Student: How does an antibody grip a site that mixes greasy aromatic rings with acidic, water-loving loops? The target is a nuclear transport factor 2 family protein: MDAVQVVTALETRMQARDWDAVAALVHPEAVIEWPRTGETFLGPAYVAMNRDYPEGWSITVRDVVGAGDRAATDLEVTQEGVDGVYVAAGFWTVRDGQVVAAREYWSGPDLDEAPEWRAPYTSEGERL

The starting Fv, numbered sequentially along each chain, is: VH: QVQLVQSGAEVKKPGASVKVSCKASGYTFKNYYLHWVRQAPGQGLEWMGRIRLRNGDTKYAPRLQDRVTMTRDTSTSTVYMELSSLRSEDTAVYYCARGLNRPNNYWGQGTTVTVSS VL: DVVMTQSPLSLPVTLGQPASISCKSSQSLLRFFGPTSLNWFQQRPGQSPRRLIYWADNPDSGVPDRFSGSGSGTDFTLKISRVEAEDVGVYYCMQGRQAPYTFGQGTRLEIK

This is the structural model for those sequences.
Amino acid sequence: MDAVQVVTALETRMQARDWDAVAALVHPEAVIEWPRTGETFLGPAYVAMNRDYPEGWSITVRDVVGAGDRAATDLEVTQEGVDGVYVAAGFWTVRDGQVVAAREYWSGPDLDEAPEWRAPYTSEGERL
Amino acid sequence: QVQLVQSGAEVKKPGASVKVSCKASGYTFKNYYLHWVRQAPGQGLEWMGRIRLRNGDTKYAPRLQDRVTMTRDTSTSTVYMELSSLRSEDTAVYYCARGLNRPNNYWGQGTTVTVSS
Amino acid sequence: DVVMTQSPLSLPVTLGQPASISCKSSQSLLRFFGPTSLNWFQQRPGQSPRRLIYWADNPDSGVPDRFSGSGSGTDFTLKISRVEAEDVGVYYCMQGRQAPYTFGQGTRLEIK
């Protein structure tokens, strides 16, 4: 699968809460960055963090563009009971059908501070 | 087993500074935020701020941000809170606390700081 | 700042009877980037605080089953199903949705 196909499947599987199928698309040494909060996640921790996220959220993929091993995403995420629009612009690198790197730029109110509950999922930012 | 051990009681004059330490043991120092919470005699709890132990980022209560500094030393698993320009209303027990907003919360034993002339 | 208001501030209870403490926030504690950050703490006389409940309704490790939390948005409750002598102390709610994190005024539980 090319990067557009991998990332589209990733978001679809995540919305479906198929966590084993999500993990299959994420390389164990993948590095995912959230620059707005300064957080970095390794692949397994990224999957676990999303699995452990308080329920009520829904992902809408507004756009996916790319070529070869690179893709960009435009995502909208909502959460039941939470006002506001939350979007993420993601930049993805795929190798052998798996995500190996990403940066996700979140936009929305009250997102500048990394919440304490995510701290155990974060890493020191070491790269492959 | 997780422990947070704070430095001993302090007596200070108005206008001085105090630096309280909080040494963590029992594990994974960098996976946590460390908070400082104080309690004046007979009063409730006041959050002072926190430090993200992975990178040293701080957030302080606005009432104190001009006077408080929090730092960490990852090699000794120790966090420091320094409060400057002390006033009598800063007389309190100062607690460090781990994990106020996540599973696995622990508190230090408290450090009494007395500010008097 | 988010203001946390507890009631009652004084709670005399007969041993073995239930107790209930209310905590209301001045704004919703729901947020996109996390769980509802409403926490309950117990402070026994002469001791450091101890957390009982995190994220509104999750008992912390080692907390007896008689303690439970409930609520969402702005209205939260701590319940003790049967009060024991060791439950004497002051109870605080705290919001961690946004800095500065803020505590309620405290509820003093006493055995009458």

Tutor: It has to cover nonpolar surface while offering partners to the polar groups it buries. All structures and outcomes here are computed rather than measured, with binding judged by how a structure prediction model rates each variant's interface.

Student: The first trial changes VL Gly34, which only grazes target Tyr53, Pro54 and Trp117, to Asn. What happens?

Tutor: Predicted affinity increases, and this becomes the incumbent, the design that further changes build on. The Asn34 backbone hydrogen-bonds to target Tyr53, and the VL Phe33 backbone to target Gln79. Replacing flexible glycine may steady the loop.

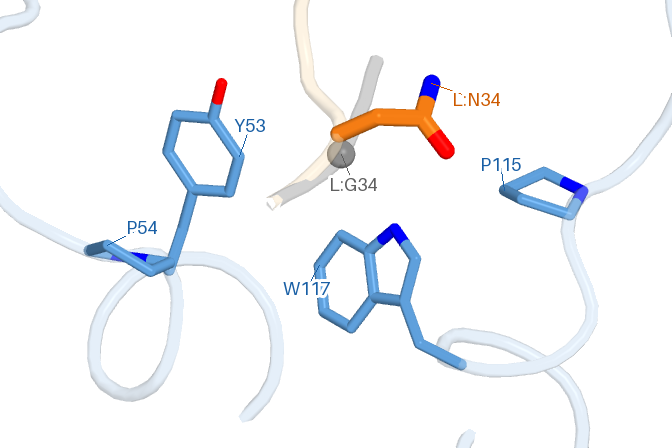
VL Gly34 to Asn, with the old residue gray, the new orange, and target Tyr53, Pro54 and Trp117 blue. Dashes in these pictures mark polar contacts in a single prediction; the text goes by what most predictions agree on, which may be fewer bonds.

Student: VH Tyr33 hydrogen-bonds to the target's Ala114 backbone and rests against Glu116. What about Tyr33 to His?

Tutor: It ranks about the same, so the incumbent stays. His keeps the Glu116 packing without the hydrogen bond; new packing by VH Lys30 and Asn31 may compensate.

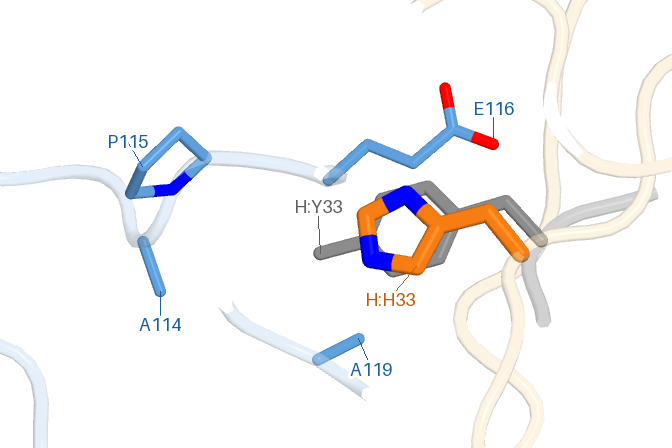
VH Tyr33 to His, beside target Ala114 and Glu116.

Student: And VL Leu30, which lies against target Gly81, to Tyr?

Tutor: Predicted binding is far weaker. No reliable pose emerges, so contacts cannot explain why.

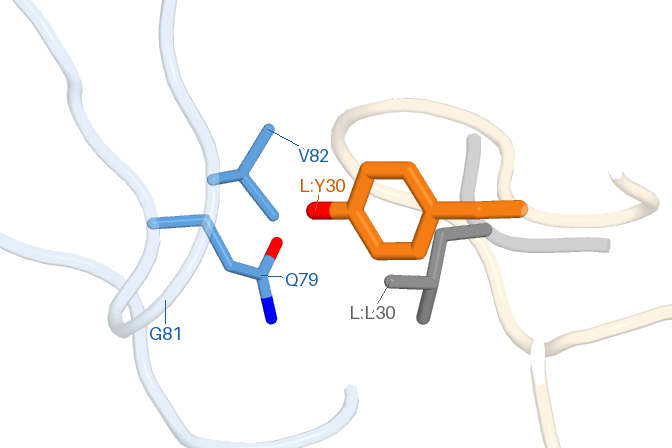
VL Leu30 to Tyr, with target Gln79, Gly81 and Val82.

Student: VL Phe33 touches target Trp34 and Tyr53, and its backbone hydrogen-bonds to Tyr53, Gln79 and Trp117. How does Phe33 to Tyr fare?

Tutor: The modelled interface improves, and Tyr is carried forward. It keeps those contacts and adds packing with target Trp117, a backbone bond to Arg118 and a hydrogen bond to Asn50. The ring probably preserves the aromatic fit while its hydroxyl reaches a polar partner.

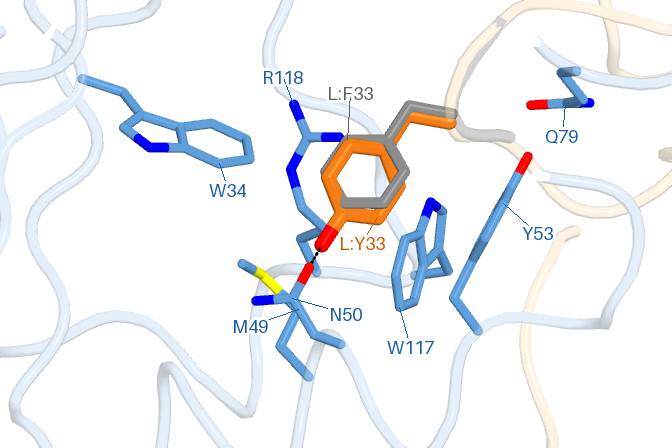
VL Phe33 to Tyr, among target Trp34, Asn50, Tyr53 and Trp117.

Student: What about VL Pro35, which sits against target Tyr53 and Trp117, to Ala?

Tutor: That ranks far lower, and the complex cannot be placed with confidence. Proline may both stiffen the loop and give those rings a surface to lean on.

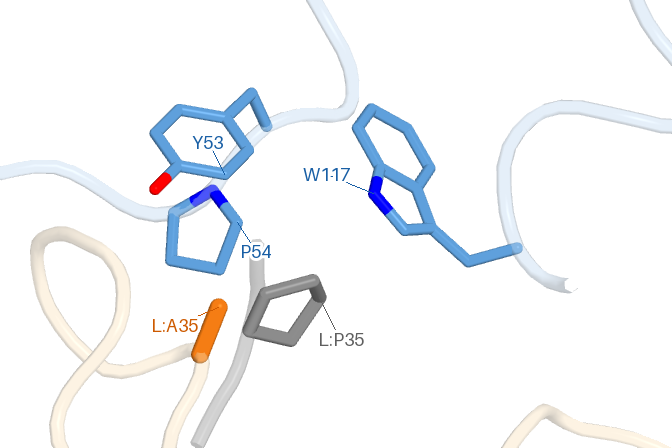
VL Pro35 to Ala, overlaid on the earlier pose, with target Tyr53, Pro54 and Trp117.

Student: VL Tyr33 now contacts target Trp34, Asn50, Tyr53 and Trp117. Suppose Tyr33 goes to Ile?

Tutor: Predicted affinity decreases sharply. Ile touches target Tyr53, Val77 and Tyr86, but loses Trp34, Trp117 and the Asn50 bond. A branched aliphatic group apparently cannot stand in for the ring.

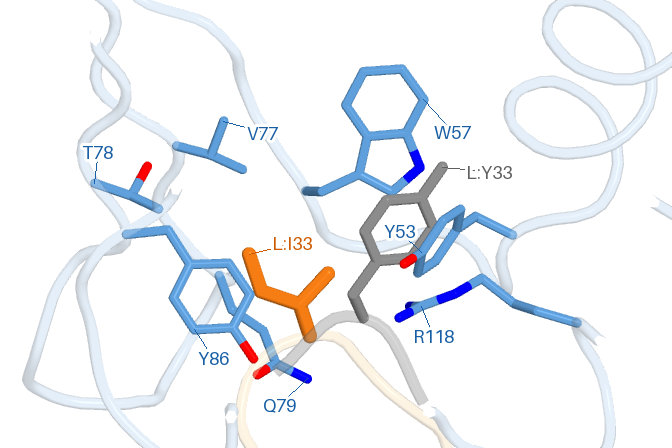
VL Tyr33 to Ile, with target Tyr53, Val77, Gln79 and Tyr86.

Student: VL Phe32 nestles among target Val77, Gln79, Tyr86, Trp106 and Leu111. What does Phe32 to Glu do?

Tutor: The modelled interface deteriorates greatly. The pose changes, and Glu finds no lasting contact, probably because burying a charge in this largely nonpolar patch is costly.

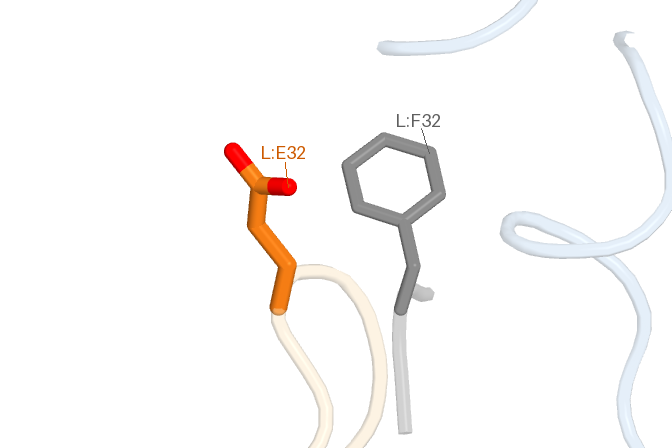
VL Phe32 to Glu, with the old binder overlaid on the new pose.

Student: And VL Phe32 to Ile, starting from those same contacts?

Tutor: Predicted binding is much weaker, with no dependable pose to inspect. Being hydrophobic seems insufficient here.

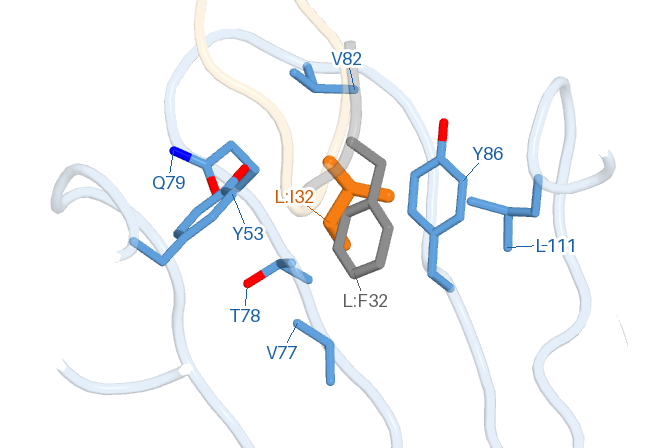
VL Phe32 to Ile, with target Val77, Gln79, Tyr86 and Leu111.

Student: VL Arg31 hydrogen-bonds to the backbone of target Asp110. What follows from Arg31 to Lys?

Tutor: Predicted affinity is higher, and Lys joins the incumbent. It lies against Asp110 while its backbone bonds to target Gln79, and VH Arg54 gains hydrogen bonds to target Thr122. The slimmer cation may let the loop settle more comfortably.

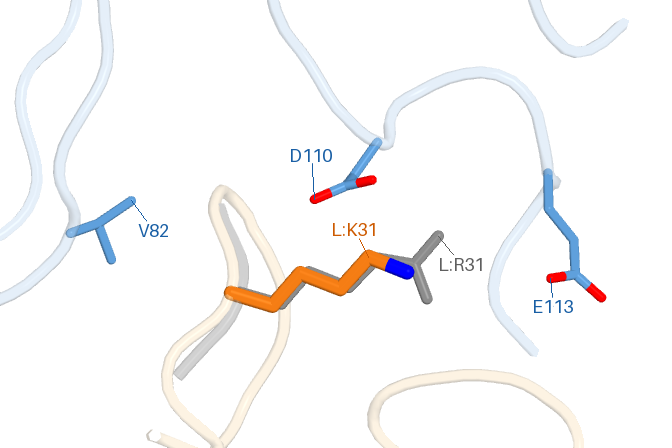
VL Arg31 to Lys, near target Val82, Asp110 and Glu113.

Student: In this incumbent, VL Phe32 touches target Val77, Gln79, Tyr86 and Trp106. How does Phe32 to Ile fare here?

Tutor: It ranks far lower. Ile reaches target Thr78, Gln79 and Tyr86 but misses Val77 and Trp106, suggesting that a broad ring spans this patch better.

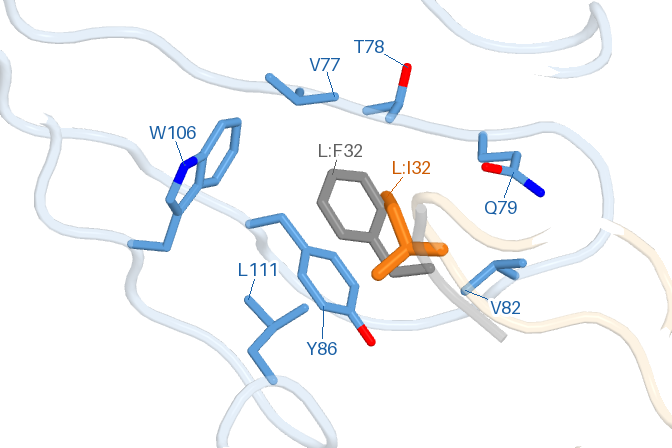
VL Phe32 to Ile, among target Val77, Thr78, Tyr86 and Trp106.

Student: What about VH Arg52, which merely brushes target Thr37, Glu39, Ala114 and Thr122, to Tyr?

Tutor: Predicted affinity is essentially unchanged, so Arg stays. Tyr meets target Ala119 and salt bridges form elsewhere, but VH Arg54 loses its bond to the target's Thr122 backbone. Gains and losses may cancel.

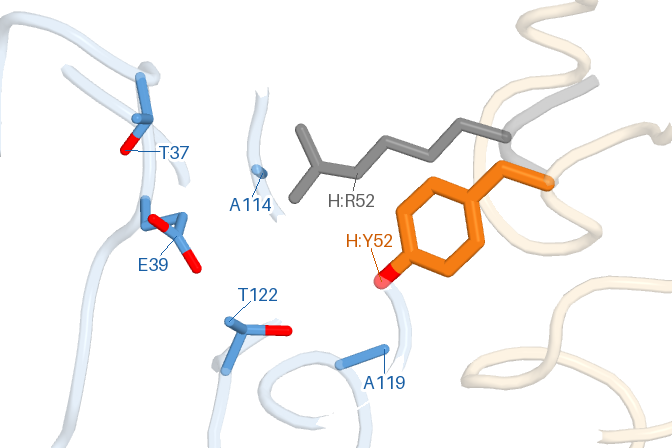
VH Arg52 to Tyr, with target Thr37, Glu39, Ala119 and Thr122.

Student: And VH Leu100, in marginal contact with target Glu116, to Phe?

Tutor: The ranking holds about level, and Leu remains. Phe bonds to Glu116 through its backbone, so the ring itself seems to add little.

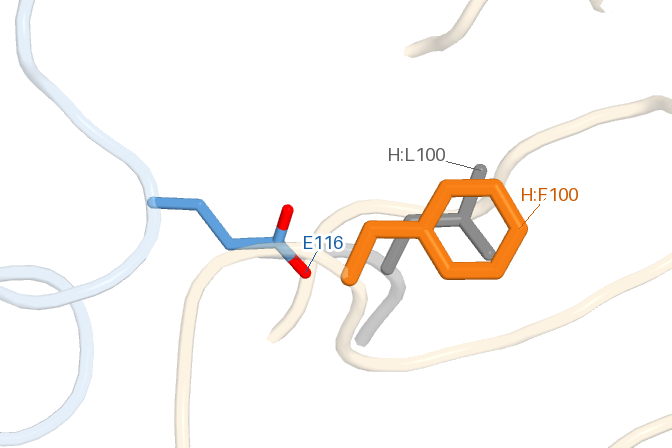
VH Leu100 to Phe, beside target Glu116.

Student: VH Tyr33 still contacts target Ala114 and Glu116. What does Tyr33 to Lys give?

Tutor: Much lower predicted affinity. Lys forms a salt bridge with target Glu113 and still touches Glu116, but the Ala114 bond disappears, as do bonds from VH Arg54 to target Thr122 and VH Gly99 to Glu116. Since His is tolerated, a ring may support this network better than a flexible cation.

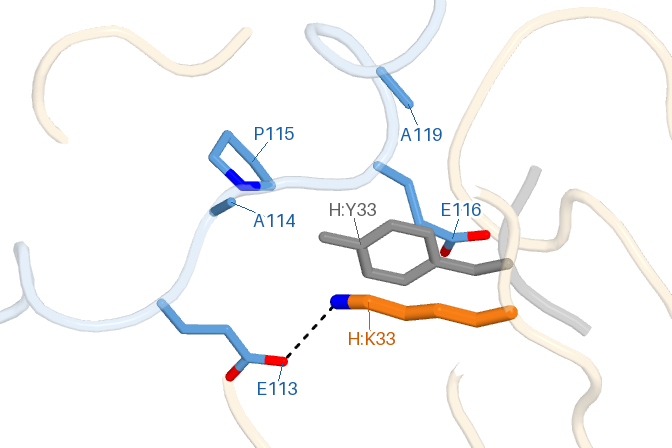
VH Tyr33 to Lys, with target Glu113, Ala114 and Glu116.

Student: How about VH Lys30, which hardly reaches target Glu124, to Gly?

Tutor: Predicted binding is about the same, and the incumbent stands. Gly makes no persistent contact, and there is probably little to lose here.

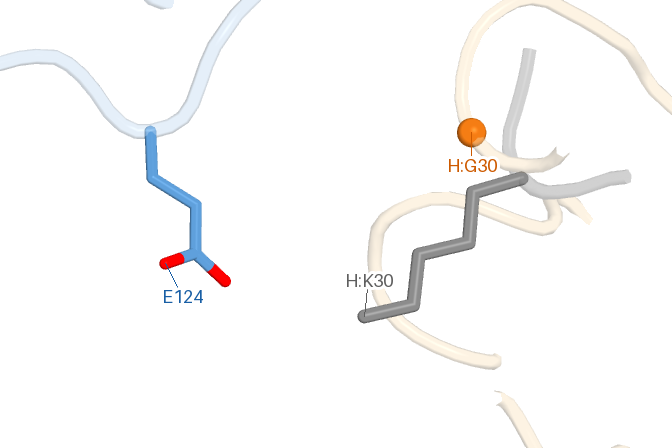
VH Lys30 to Gly, near target Glu124.

Student: And VL Leu30, still against target Gly81, to Trp?

Tutor: The modelled interface deteriorates, although Trp touches target Gln79, Val82 and Tyr86. The contacts do not explain this, but together with the Tyr result it suggests that bulky rings fit poorly here.

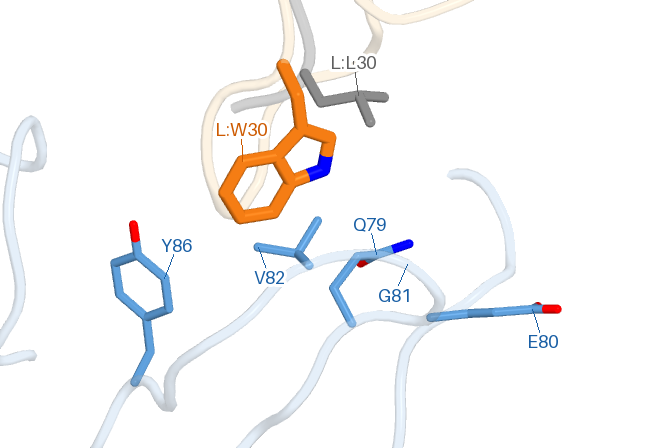
VL Leu30 to Trp, with target Gln79, Gly81, Val82 and Tyr86.

Student: Which design ranks highest overall?

Tutor: The one combining VL Gly34 to Asn, Phe33 to Tyr and Arg31 to Lys. It ranks far above the start, with a confidently predicted interface: VH: QVQLVQSGAEVKKPGASVKVSCKASGYTFKNYYLHWVRQAPGQGLEWMGRIRLRNGDTKYAPRLQDRVTMTRDTSTSTVYMELSSLRSEDTAVYYCARGLNRPNNYWGQGTTVTVSS VL: DVVMTQSPLSLPVTLGQPASISCKSSQSLLKFYNPTSLNWFQQRPGQSPRRLIYWADNPDSGVPDRFSGSGSGTDFTLKISRVEAEDVGVYYCMQGRQAPYTFGQGTRLEIK

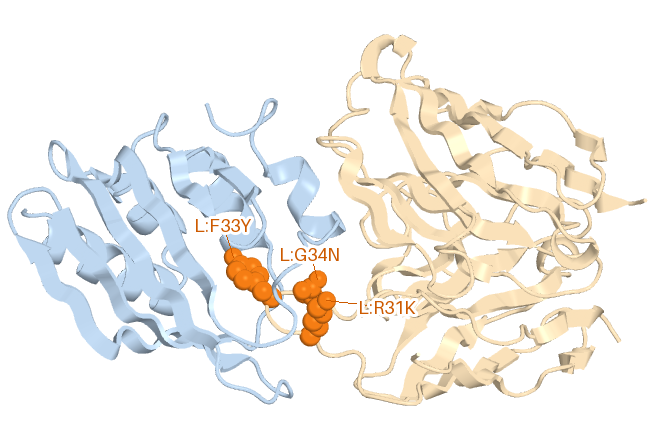
The final complex, with the target pale blue, the binder pale orange and side chains differing from the start as orange spheres.

Student: So what does this target want from a binder?

Tutor: The predictions favor a first VL loop fitted to the target's aromatic surface: Phe32 against target Val77, Tyr86 and Trp106, and Tyr33 against target Trp34, Tyr53 and Trp117, with its hydroxyl reaching Asn50. Around them, they prefer VL Leu30, Lys31, Asn34 and Pro35.

On the acidic stretch, they favor a ring at VH position 33. VH His35 and the backbones of VH Gly99 and Asn101 hydrogen-bond to target Glu116, while VH Arg50 pairs with target Glu113 and VL Arg97 with target Asp110, though no trial tests these residues. The changes tried at VH 30, 52 and 100 matter little.

For stronger predicted binding, avoid removing the rings at VL 32, VL 33 and VH 33, putting an acid at VL 32, swapping VL Pro35 for Ala, or placing a large aromatic at VL 30.